Engineer: The target is a ribbon-helix-helix domain-containing protein from Alphaproteobacteria: MMCRILTRREHDRFLKVTRSIRIAGHSTSIRLEAAFWETLDDMATVEGVPRARLIEQLHYEAVERHGVATSLASMLRTVCLLYQQEKIRAAPSTAEAGLIRN

The starting binder is this nanobody: EVQLLESGGGLVQPGGSLRLSCAASGRTDGINVMGWFRQAPGKGREFVATIRWLFGRTYYGDSVKGRFTISRDNSKNTAYLQMNSLRAEDTAVYYCAAQTVGSRDTTSPSVFAYWGQGTQVTVSS

Folding the sequences together gives this model.
Amino acid sequence: MMCRILTRREHDRFLKVTRSIRIAGHSTSIRLEAAFWETLDDMATVEGVPRARLIEQLHYEAVERHGVATSLASMLRTVCLLYQQEKIRAAPSTAEAGLIRN
Amino acid sequence: EVQLLESGGGLVQPGGSLRLSCAASGRTDGINVMGWFRQAPGKGREFVATIRWLFGRTYYGDSVKGRFTISRDNSKNTAYLQMNSLRAEDTAVYYCAAQTVGSRDTTSPSVFAYWGQGTQVTVSS
Repeated sequence: MMCRILTRREHDRFLKVTRSIRIAGHSTSIRLEAAFWETLDDMATVEGVPRARLIEQLHYEAVERHGVATSLASMLRTVCLLYQQEKIRAAPSTAEAGLIRN
Repeated sequence: EVQLLESGGGLVQPGGSLRLSCAASGRTDGINVMGWFRQAPGKGREFVATIRWLFGRTYYGDSVKGRFTISRDNSKNTAYLQMNSLRAEDTAVYYCAAQTVGSRDTTSPSVFAYWGQGTQVTVSS
């Protein structure tokens, strides 16, 4: 069975996109696959802040909690993955068997 | 899974103060919003206050604005609700709630996946 993730409908999400973002007063060039930029945009919209502010804050939180990251792009990809995983866990279908009465 | 442990409830006289705490444990790295809802007997859960974790933005119900202050301590994964100038109508079970999924809505109970067991706050002479 062909993997749905690699179908033609998803190919644009693998395209790499480079954006310049100012972090801590420095212009930084970040190259991520389009799917990650989509996730960062969703996160920024939820927080009600510009994407650059979100990325800046994520950078500071990562440094504070885990020390200096070796790659901003790697950290952002990981954050995007964790964010999407939490969305799946919180979705009604994911929680249906345990319809958690929080 | 996220577990929420509430504390700080009790009996207090009108005009008095209480401070509620809600400590999150488990997989807390995905928490986006924490806050408090309250439920008086025979009523639904009422929005009290919420705080966005990453930027610290706060939101308050109209009935508590100016009297209650929500805050957070990221190092302890804990939210605090300082309740001042308490009134009889503040008597309720106060529930801590957490949202781990991205939602613009921070005030509807339906967008919160995790809930504490509740702590009683009673304001009476």

Where do they meet?

Analyst: On a mostly helical surface. All structures and binding effects here are computed, not measured, and residues are numbered sequentially along each chain. The binder's CDR2 lays Phe55 against target Glu47, Val49, Arg53, Leu54 and Gln57, while its Arg52 holds target Val46. From CDR3, Val101 rests on target Lys87 and Ala90, and from CDR1, Arg27 pairs with target Glu86. This is our initial working design, the reference each mutant is compared with.

Engineer: What does V101S/S103T do in CDR3?

Analyst: Predicted binding is reduced. Binder Val101 offers a nonpolar surface to target Lys87 and Ala90, whereas Ser103 only grazes target Val46. Serine at 101 may be too small and polar, but the substitutions come together and the mutant cannot be placed reliably.

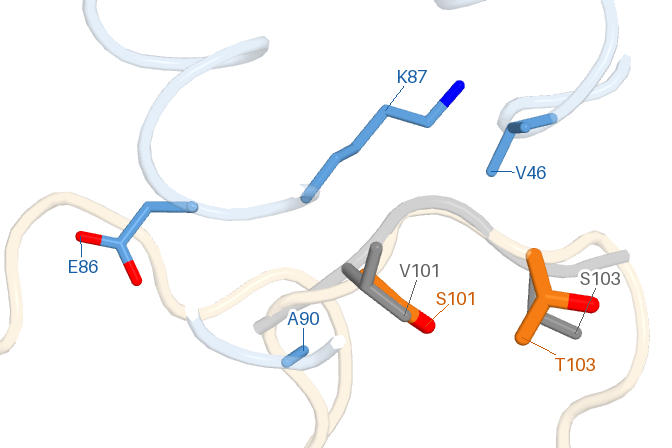
V101S/S103T laid onto the earlier pose near target Val46, Glu86, Lys87 and Ala90, with old side chains gray, new ones orange and target residues blue. Each close-up shows one of several predicted models, with close polar atoms joined by dashes; the text follows the consensus of the predictions, so the two can differ.

Engineer: And S110G, further along that loop?

Analyst: Predicted binding is essentially unchanged. Neither serine nor glycine makes lasting contact with the target. Elsewhere, binder Arg27 stops leaning on target Arg89, at no evident cost.

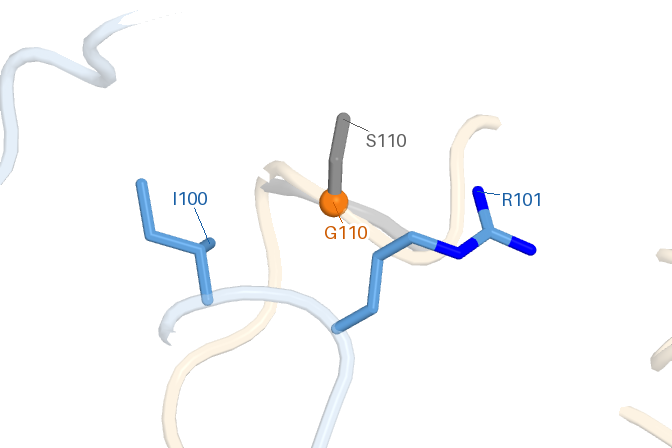
S110G, with the old binder laid onto the new pose, near target Ile100 and Arg101.

Engineer: How about V101I/R104T?

Analyst: It leaves predicted binding about level. Isoleucine adds a carbon to the binder side chain beside target Lys87 and Ala90, while threonine replaces the long arginine resting on target Thr45. The mutant's pose is uncertain, and the substitutions could be individually neutral or offset each other.

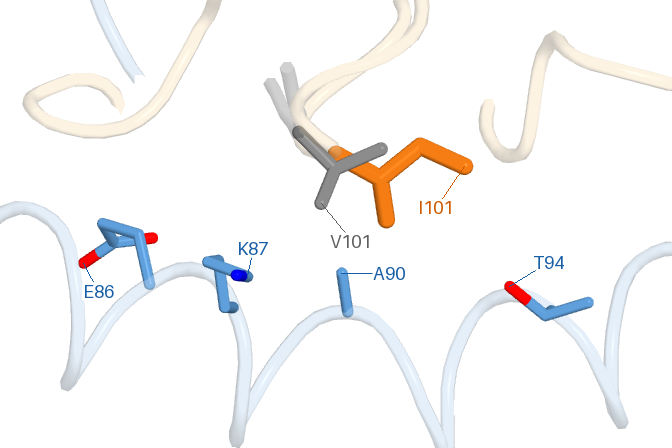
V101I with target Glu86, Lys87, Ala90 and Thr94.

Engineer: What happens with R27V/F112L?

Analyst: The pair reduces predicted binding. Valine cannot reproduce binder Arg27's salt bridge to target Glu86, although it also removes a positive charge near target Arg89. Binder Phe112 has no stable target contact to lose. The salt bridge is a plausible cause, but no dependable pose supports that.

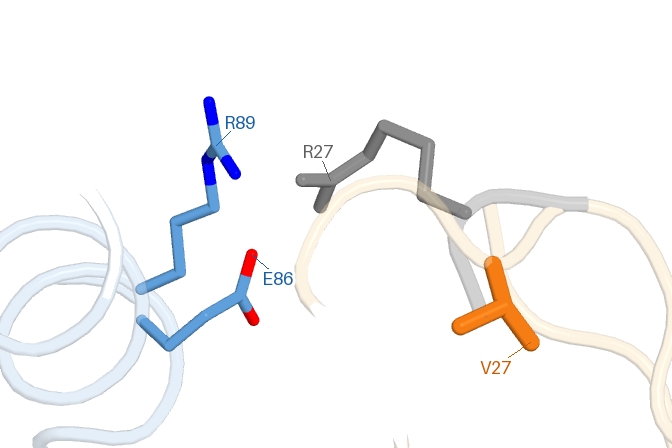
R27V laid onto the earlier pose, with target Glu86 and Arg89.

Engineer: What about F55D, in CDR2?

Analyst: Predicted binding is reduced. The binder's ring normally lies across target Val49 and Leu54 and against Glu47, Arg53 and Gln57. The new geometry is unresolved, but aspartate probably covers too little of that patch and brings a negative charge toward target Glu47.

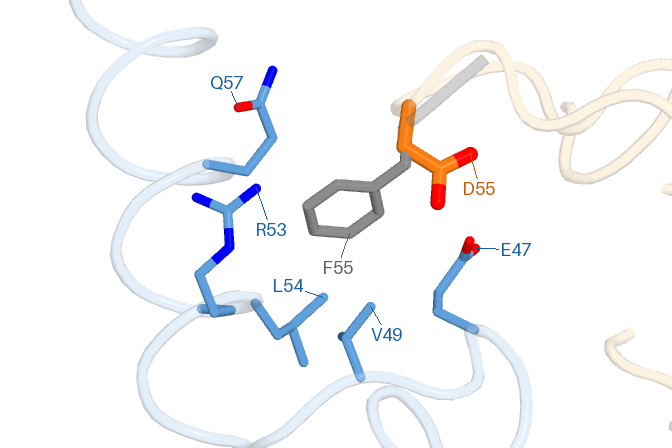
F55D laid onto the earlier pose, among target Glu47, Val49, Arg53, Leu54 and Gln57.

Engineer: How does R52Y/S103G fare?

Analyst: Here too, predicted binding is reduced. Binder Arg52 sits against target Val46 and hydrogen-bonds to its backbone, which a rigid tyrosine ring may be unable to match. Glycine could also loosen CDR3. With no trustworthy pose, the cause stays open.

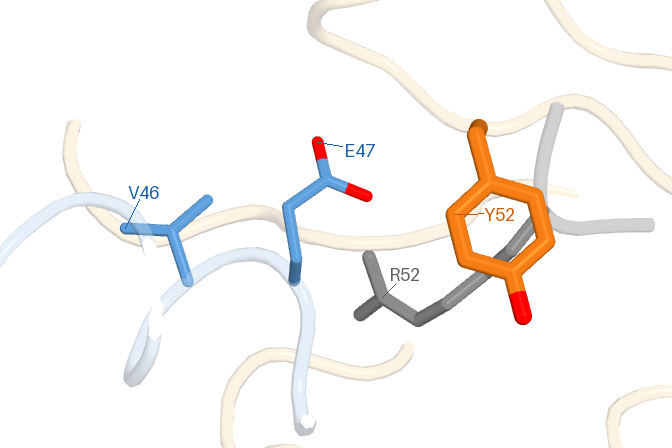
R52Y with target Val46 and Glu47.

Engineer: Suppose we combine V101I/S110G?

Analyst: Predicted binding stays roughly the same, and the new contacts are unclear. Since S110G alone is neutral, isoleucine seems an acceptable stand-in for the binder valine facing target Lys87 and Ala90. Both are nonpolar and branch close to the backbone.

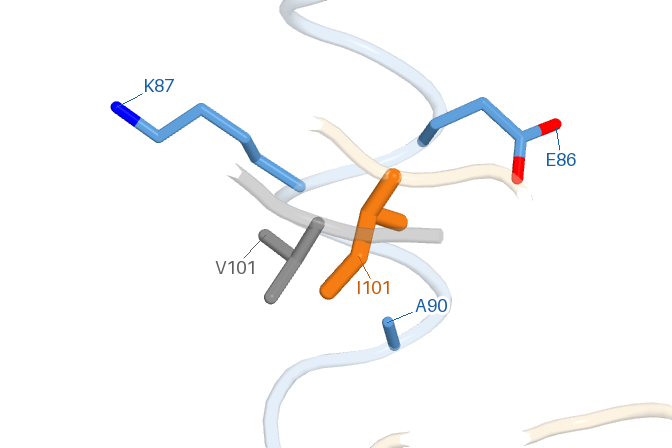
V101I beside target Glu86, Lys87 and Ala90.

Engineer: And F55Y, which adds just a hydroxyl?

Analyst: That reduces predicted binding. The mutant has no settled pose, but the patch around target Val49 and Leu54 may lack either room or a hydrogen-bond partner for the hydroxyl. Being aromatic is evidently not enough at this binder position.

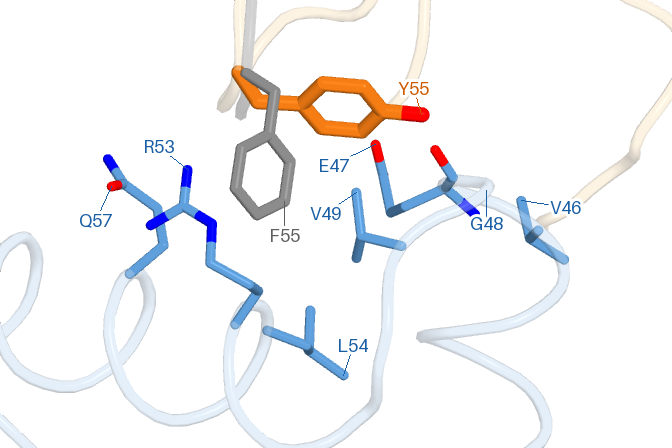
F55Y laid onto the earlier pose, with target Val46, Glu47, Gly48, Val49, Arg53, Leu54 and Gln57.

Engineer: What does V101T do by itself?

Analyst: Predicted binding is reduced. Threonine has nearly valine's shape, with a hydroxyl replacing one methyl. Although its placement is uncertain, this suggests that the binder needs a nonpolar group against target Ala90 and Lys87, consistent with the serine and isoleucine mutants.

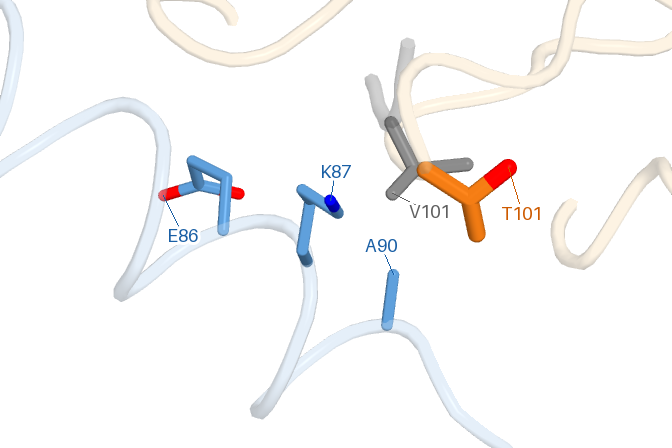
V101T near target Glu86, Lys87 and Ala90.

Engineer: And F112Y?

Analyst: There is no appreciable change in predicted binding. Binder Phe112 does not engage the target steadily, so an extra hydroxyl probably has little to disturb, though the mutant's pose is in doubt.

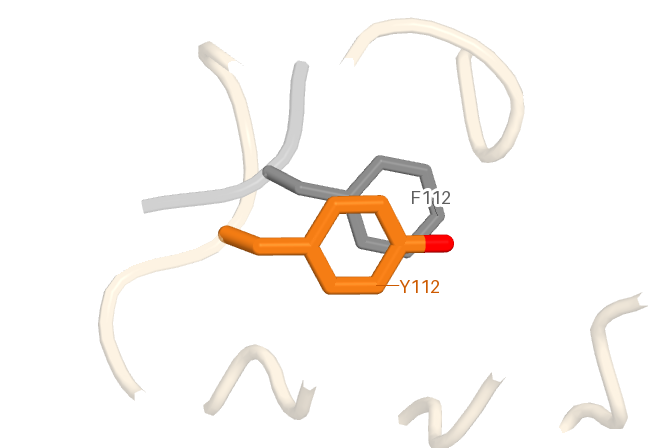
F112Y, with no target residue close enough to be drawn.

Engineer: What comes of R27N/R104L?

Analyst: Reduced predicted binding. The binder gives up the arginine paired with target Glu86 and the one resting on Thr45, and no clear pose emerges. Both mutants lacking Arg27 suffer, which hints that its salt bridge matters in this arrangement, but each carries another substitution.

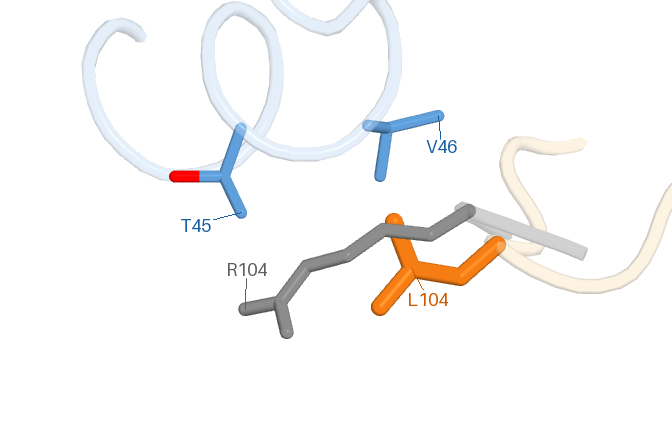
R104L with target Thr45 and Val46.

Engineer: How about R57Y/A113S?

Analyst: Predicted binding is reduced with this pair. Binder Arg57 only brushes target Glu47 and Gly48, and binder Ala113 has no persistent contact. Losing a positive charge near the glutamate might matter, but these sparse contacts and an unresolved pose do not explain the result.

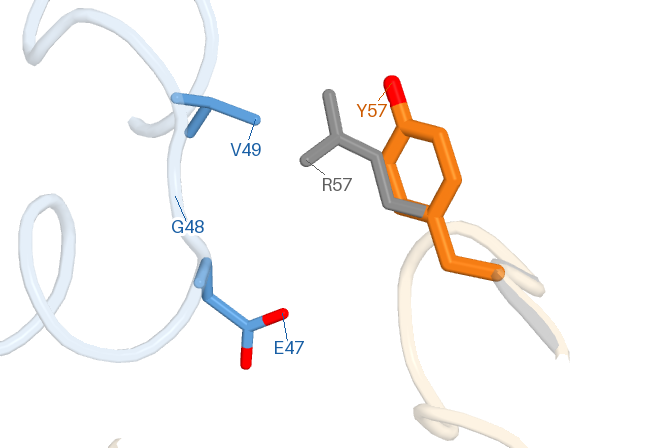
R57Y laid onto the earlier pose, near target Glu47, Gly48 and Val49.

Engineer: What if both F55G/S103G go in?

Analyst: Together they reduce predicted binding. Glycine removes the binder's entire ring from the patch around target Val49 and Leu54, while position 103 loses only a glancing contact with target Val46. The pose is unreliable, but the other substitutions at 55 make the missing ring the likelier cause.

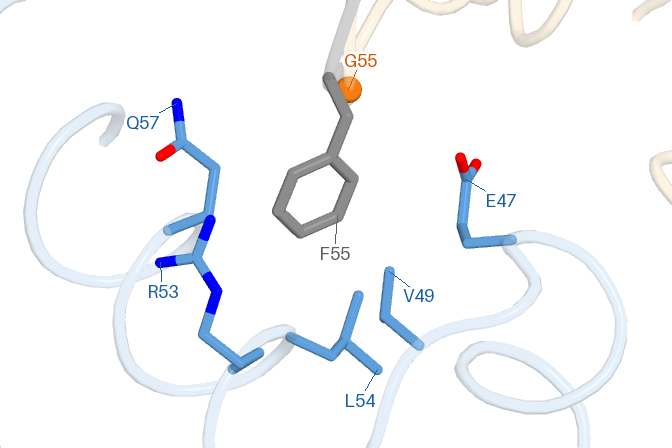
F55G laid onto the earlier pose, among target Glu47, Val49, Arg53, Leu54 and Gln57.

Engineer: And S103D alone?

Analyst: Predicted binding is effectively unchanged. Binder Ser103 hardly meets target Val46, so an aspartate might keep its charge in solvent. Where it actually points is uncertain.

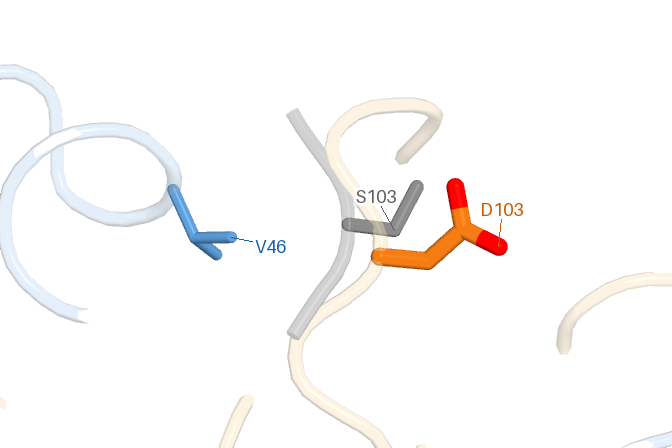
S103D near target Val46.

Engineer: What does Q99G/V101I give?

Analyst: Predicted binding is improved, and this becomes the working design. The pose shifts: where binder Val101 met target Lys87 and Ala90, Ile101 now nestles against Met43 and Tyr83, good partners for a nonpolar side chain. Binder Asn32 gains a hydrogen bond to target Glu47, and binder Leu54 gains a backbone hydrogen bond with target Gln57 and contact with Leu58. Binder Arg27 leaves the like-charged target Arg89, while binder Arg52 loses its hydrogen bond to Val46.

Binder position 99 has no steady target contact before or after. Since the other isoleucine mutants are neutral, glycine may let CDR3 bend so that Ile101 reaches its new site, but Q99G is not tested alone.

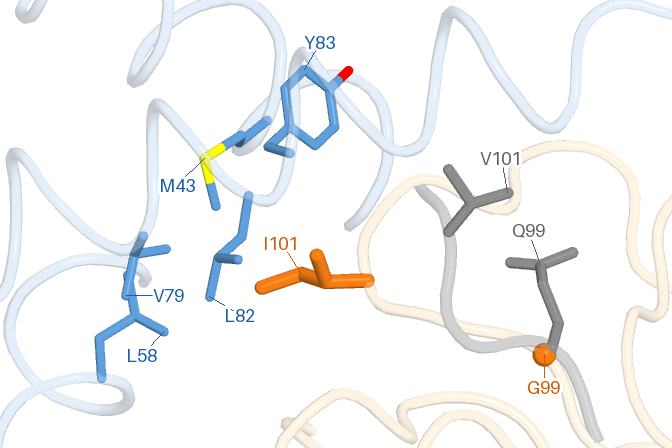
Q99G/V101I, with the old binder laid onto the new pose, near target Met43, Leu58, Val79, Leu82 and Tyr83.

Engineer: On that background, what does W53R do?

Analyst: Predicted binding is greatly improved, so the working design takes it on. Binder Trp53 has no consistent target contact, whereas arginine forms a salt bridge with target Glu61. That pairing apparently outweighs the like charge of nearby target Arg65.

The pose moves again, which may contribute. Binder Arg52 now lies against target Glu47, binder Arg57 hydrogen-bonds to the backbone of target Val46, and binder Arg104 reaches target Lys87. Binder Leu54 gives up its contacts with target Gln57 and Leu58.

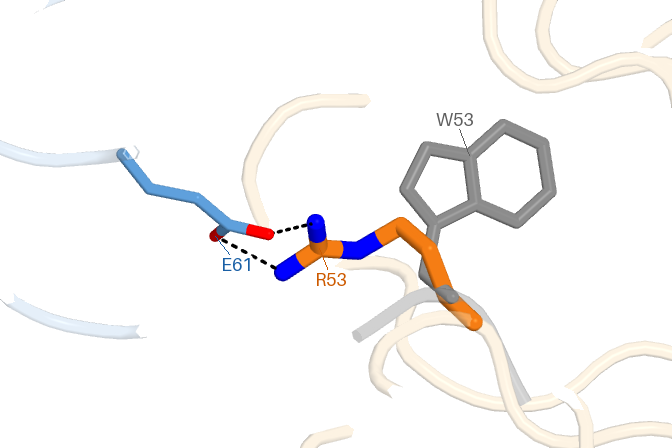
W53R with target Glu61.

Engineer: What about L54A/Y59F?

Analyst: Predicted binding is about unchanged, and the working design stays as it is. At binder position 54, alanine only skims the target Glu47 that leucine rests on, and Phe59 loses tyrosine's faint contact with target Val46. Binder Arg53's salt bridge to target Glu61 also disappears, so that bridge may not be the whole reason W53R helps.

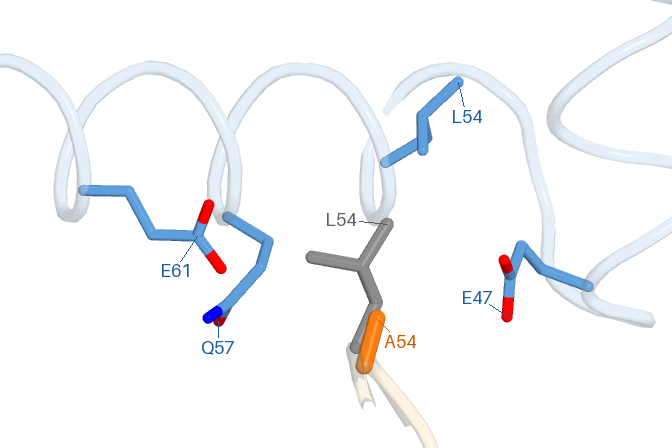
L54A with target Glu47, Leu54, Gln57 and Glu61.

Engineer: And N32D/R104T?

Analyst: Predicted binding is improved, and both substitutions are kept. Going in, binder Arg104 forms a salt bridge with target Asp42, hydrogen-bonds to Tyr83 and touches Val46 and Lys87. Threonine gives up those polar bonds but fits against Val46, Tyr83 and Lys87. A compact, neutral residue may suit a spot beside a lysine better.

Binder Asn32 no longer has a steady target contact at this stage, and Asp32 makes none either. The gain cannot be assigned to one substitution, and R104T alongside V101I is neutral in the starting design.

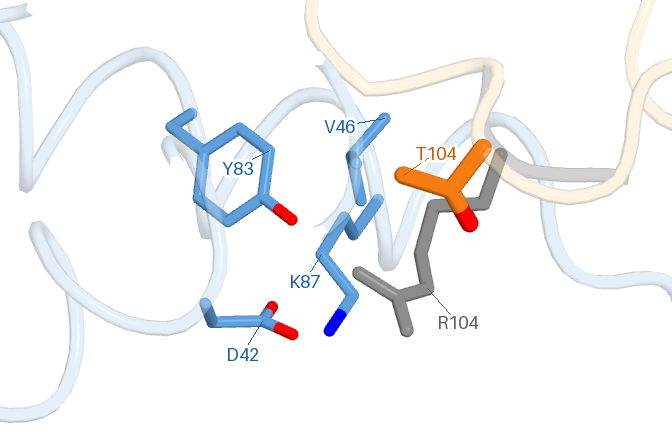
R104T with target Asp42, Val46, Tyr83 and Lys87.

Engineer: Which design comes out best overall?

Analyst: The one carrying N32D/W53R/Q99G/V101I/R104T. Its predicted binding is greatly improved over the start, and its interface is modelled with confidence: EVQLLESGGGLVQPGGSLRLSCAASGRTDGIDVMGWFRQAPGKGREFVATIRRLFGRTYYGDSVKGRFTISRDNSKNTAYLQMNSLRAEDTAVYYCAAGTIGSTDTTSPSVFAYWGQGTQVTVSS

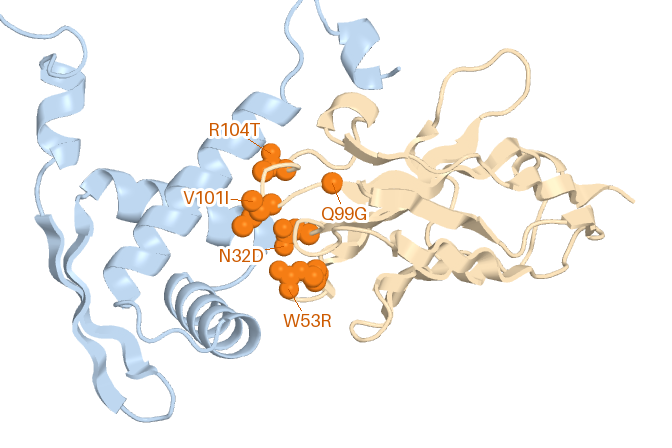
The whole final complex, with the target pale blue, the binder pale orange and side chains that differ from the start as orange spheres.

Engineer: So what does this target want from a binder?

Analyst: In CDR2, the predictions favor phenylalanine at 55, covering target Val49, Leu54 and their neighbors, with arginines around it. Binder Arg53 pairs with target Glu61, binder Arg52 pairs with Glu47, and binder Arg57 hydrogen-bonds to the backbone of Thr45 and Val46.

In CDR3, they favor nonpolar Ile101 against target Met43, Tyr83 and Glu86, together with Gly99. They also favor compact Thr104 against target Val46, Tyr83 and Lys87, tested alongside Asp32. Binder Thr100 hydrogen-bonds to target Glu86 and binder Val111 rests on target Ala90, though neither is varied.

They argue against aspartate, tyrosine or glycine at binder position 55 and polar residues at 101, and less firmly against tyrosine at 52 or 57. Mutants lacking Arg27 suffer in the starting pose, although it is not among the final contacts. Peripheral substitutions such as S103D, S110G and F112Y offer no predicted gain.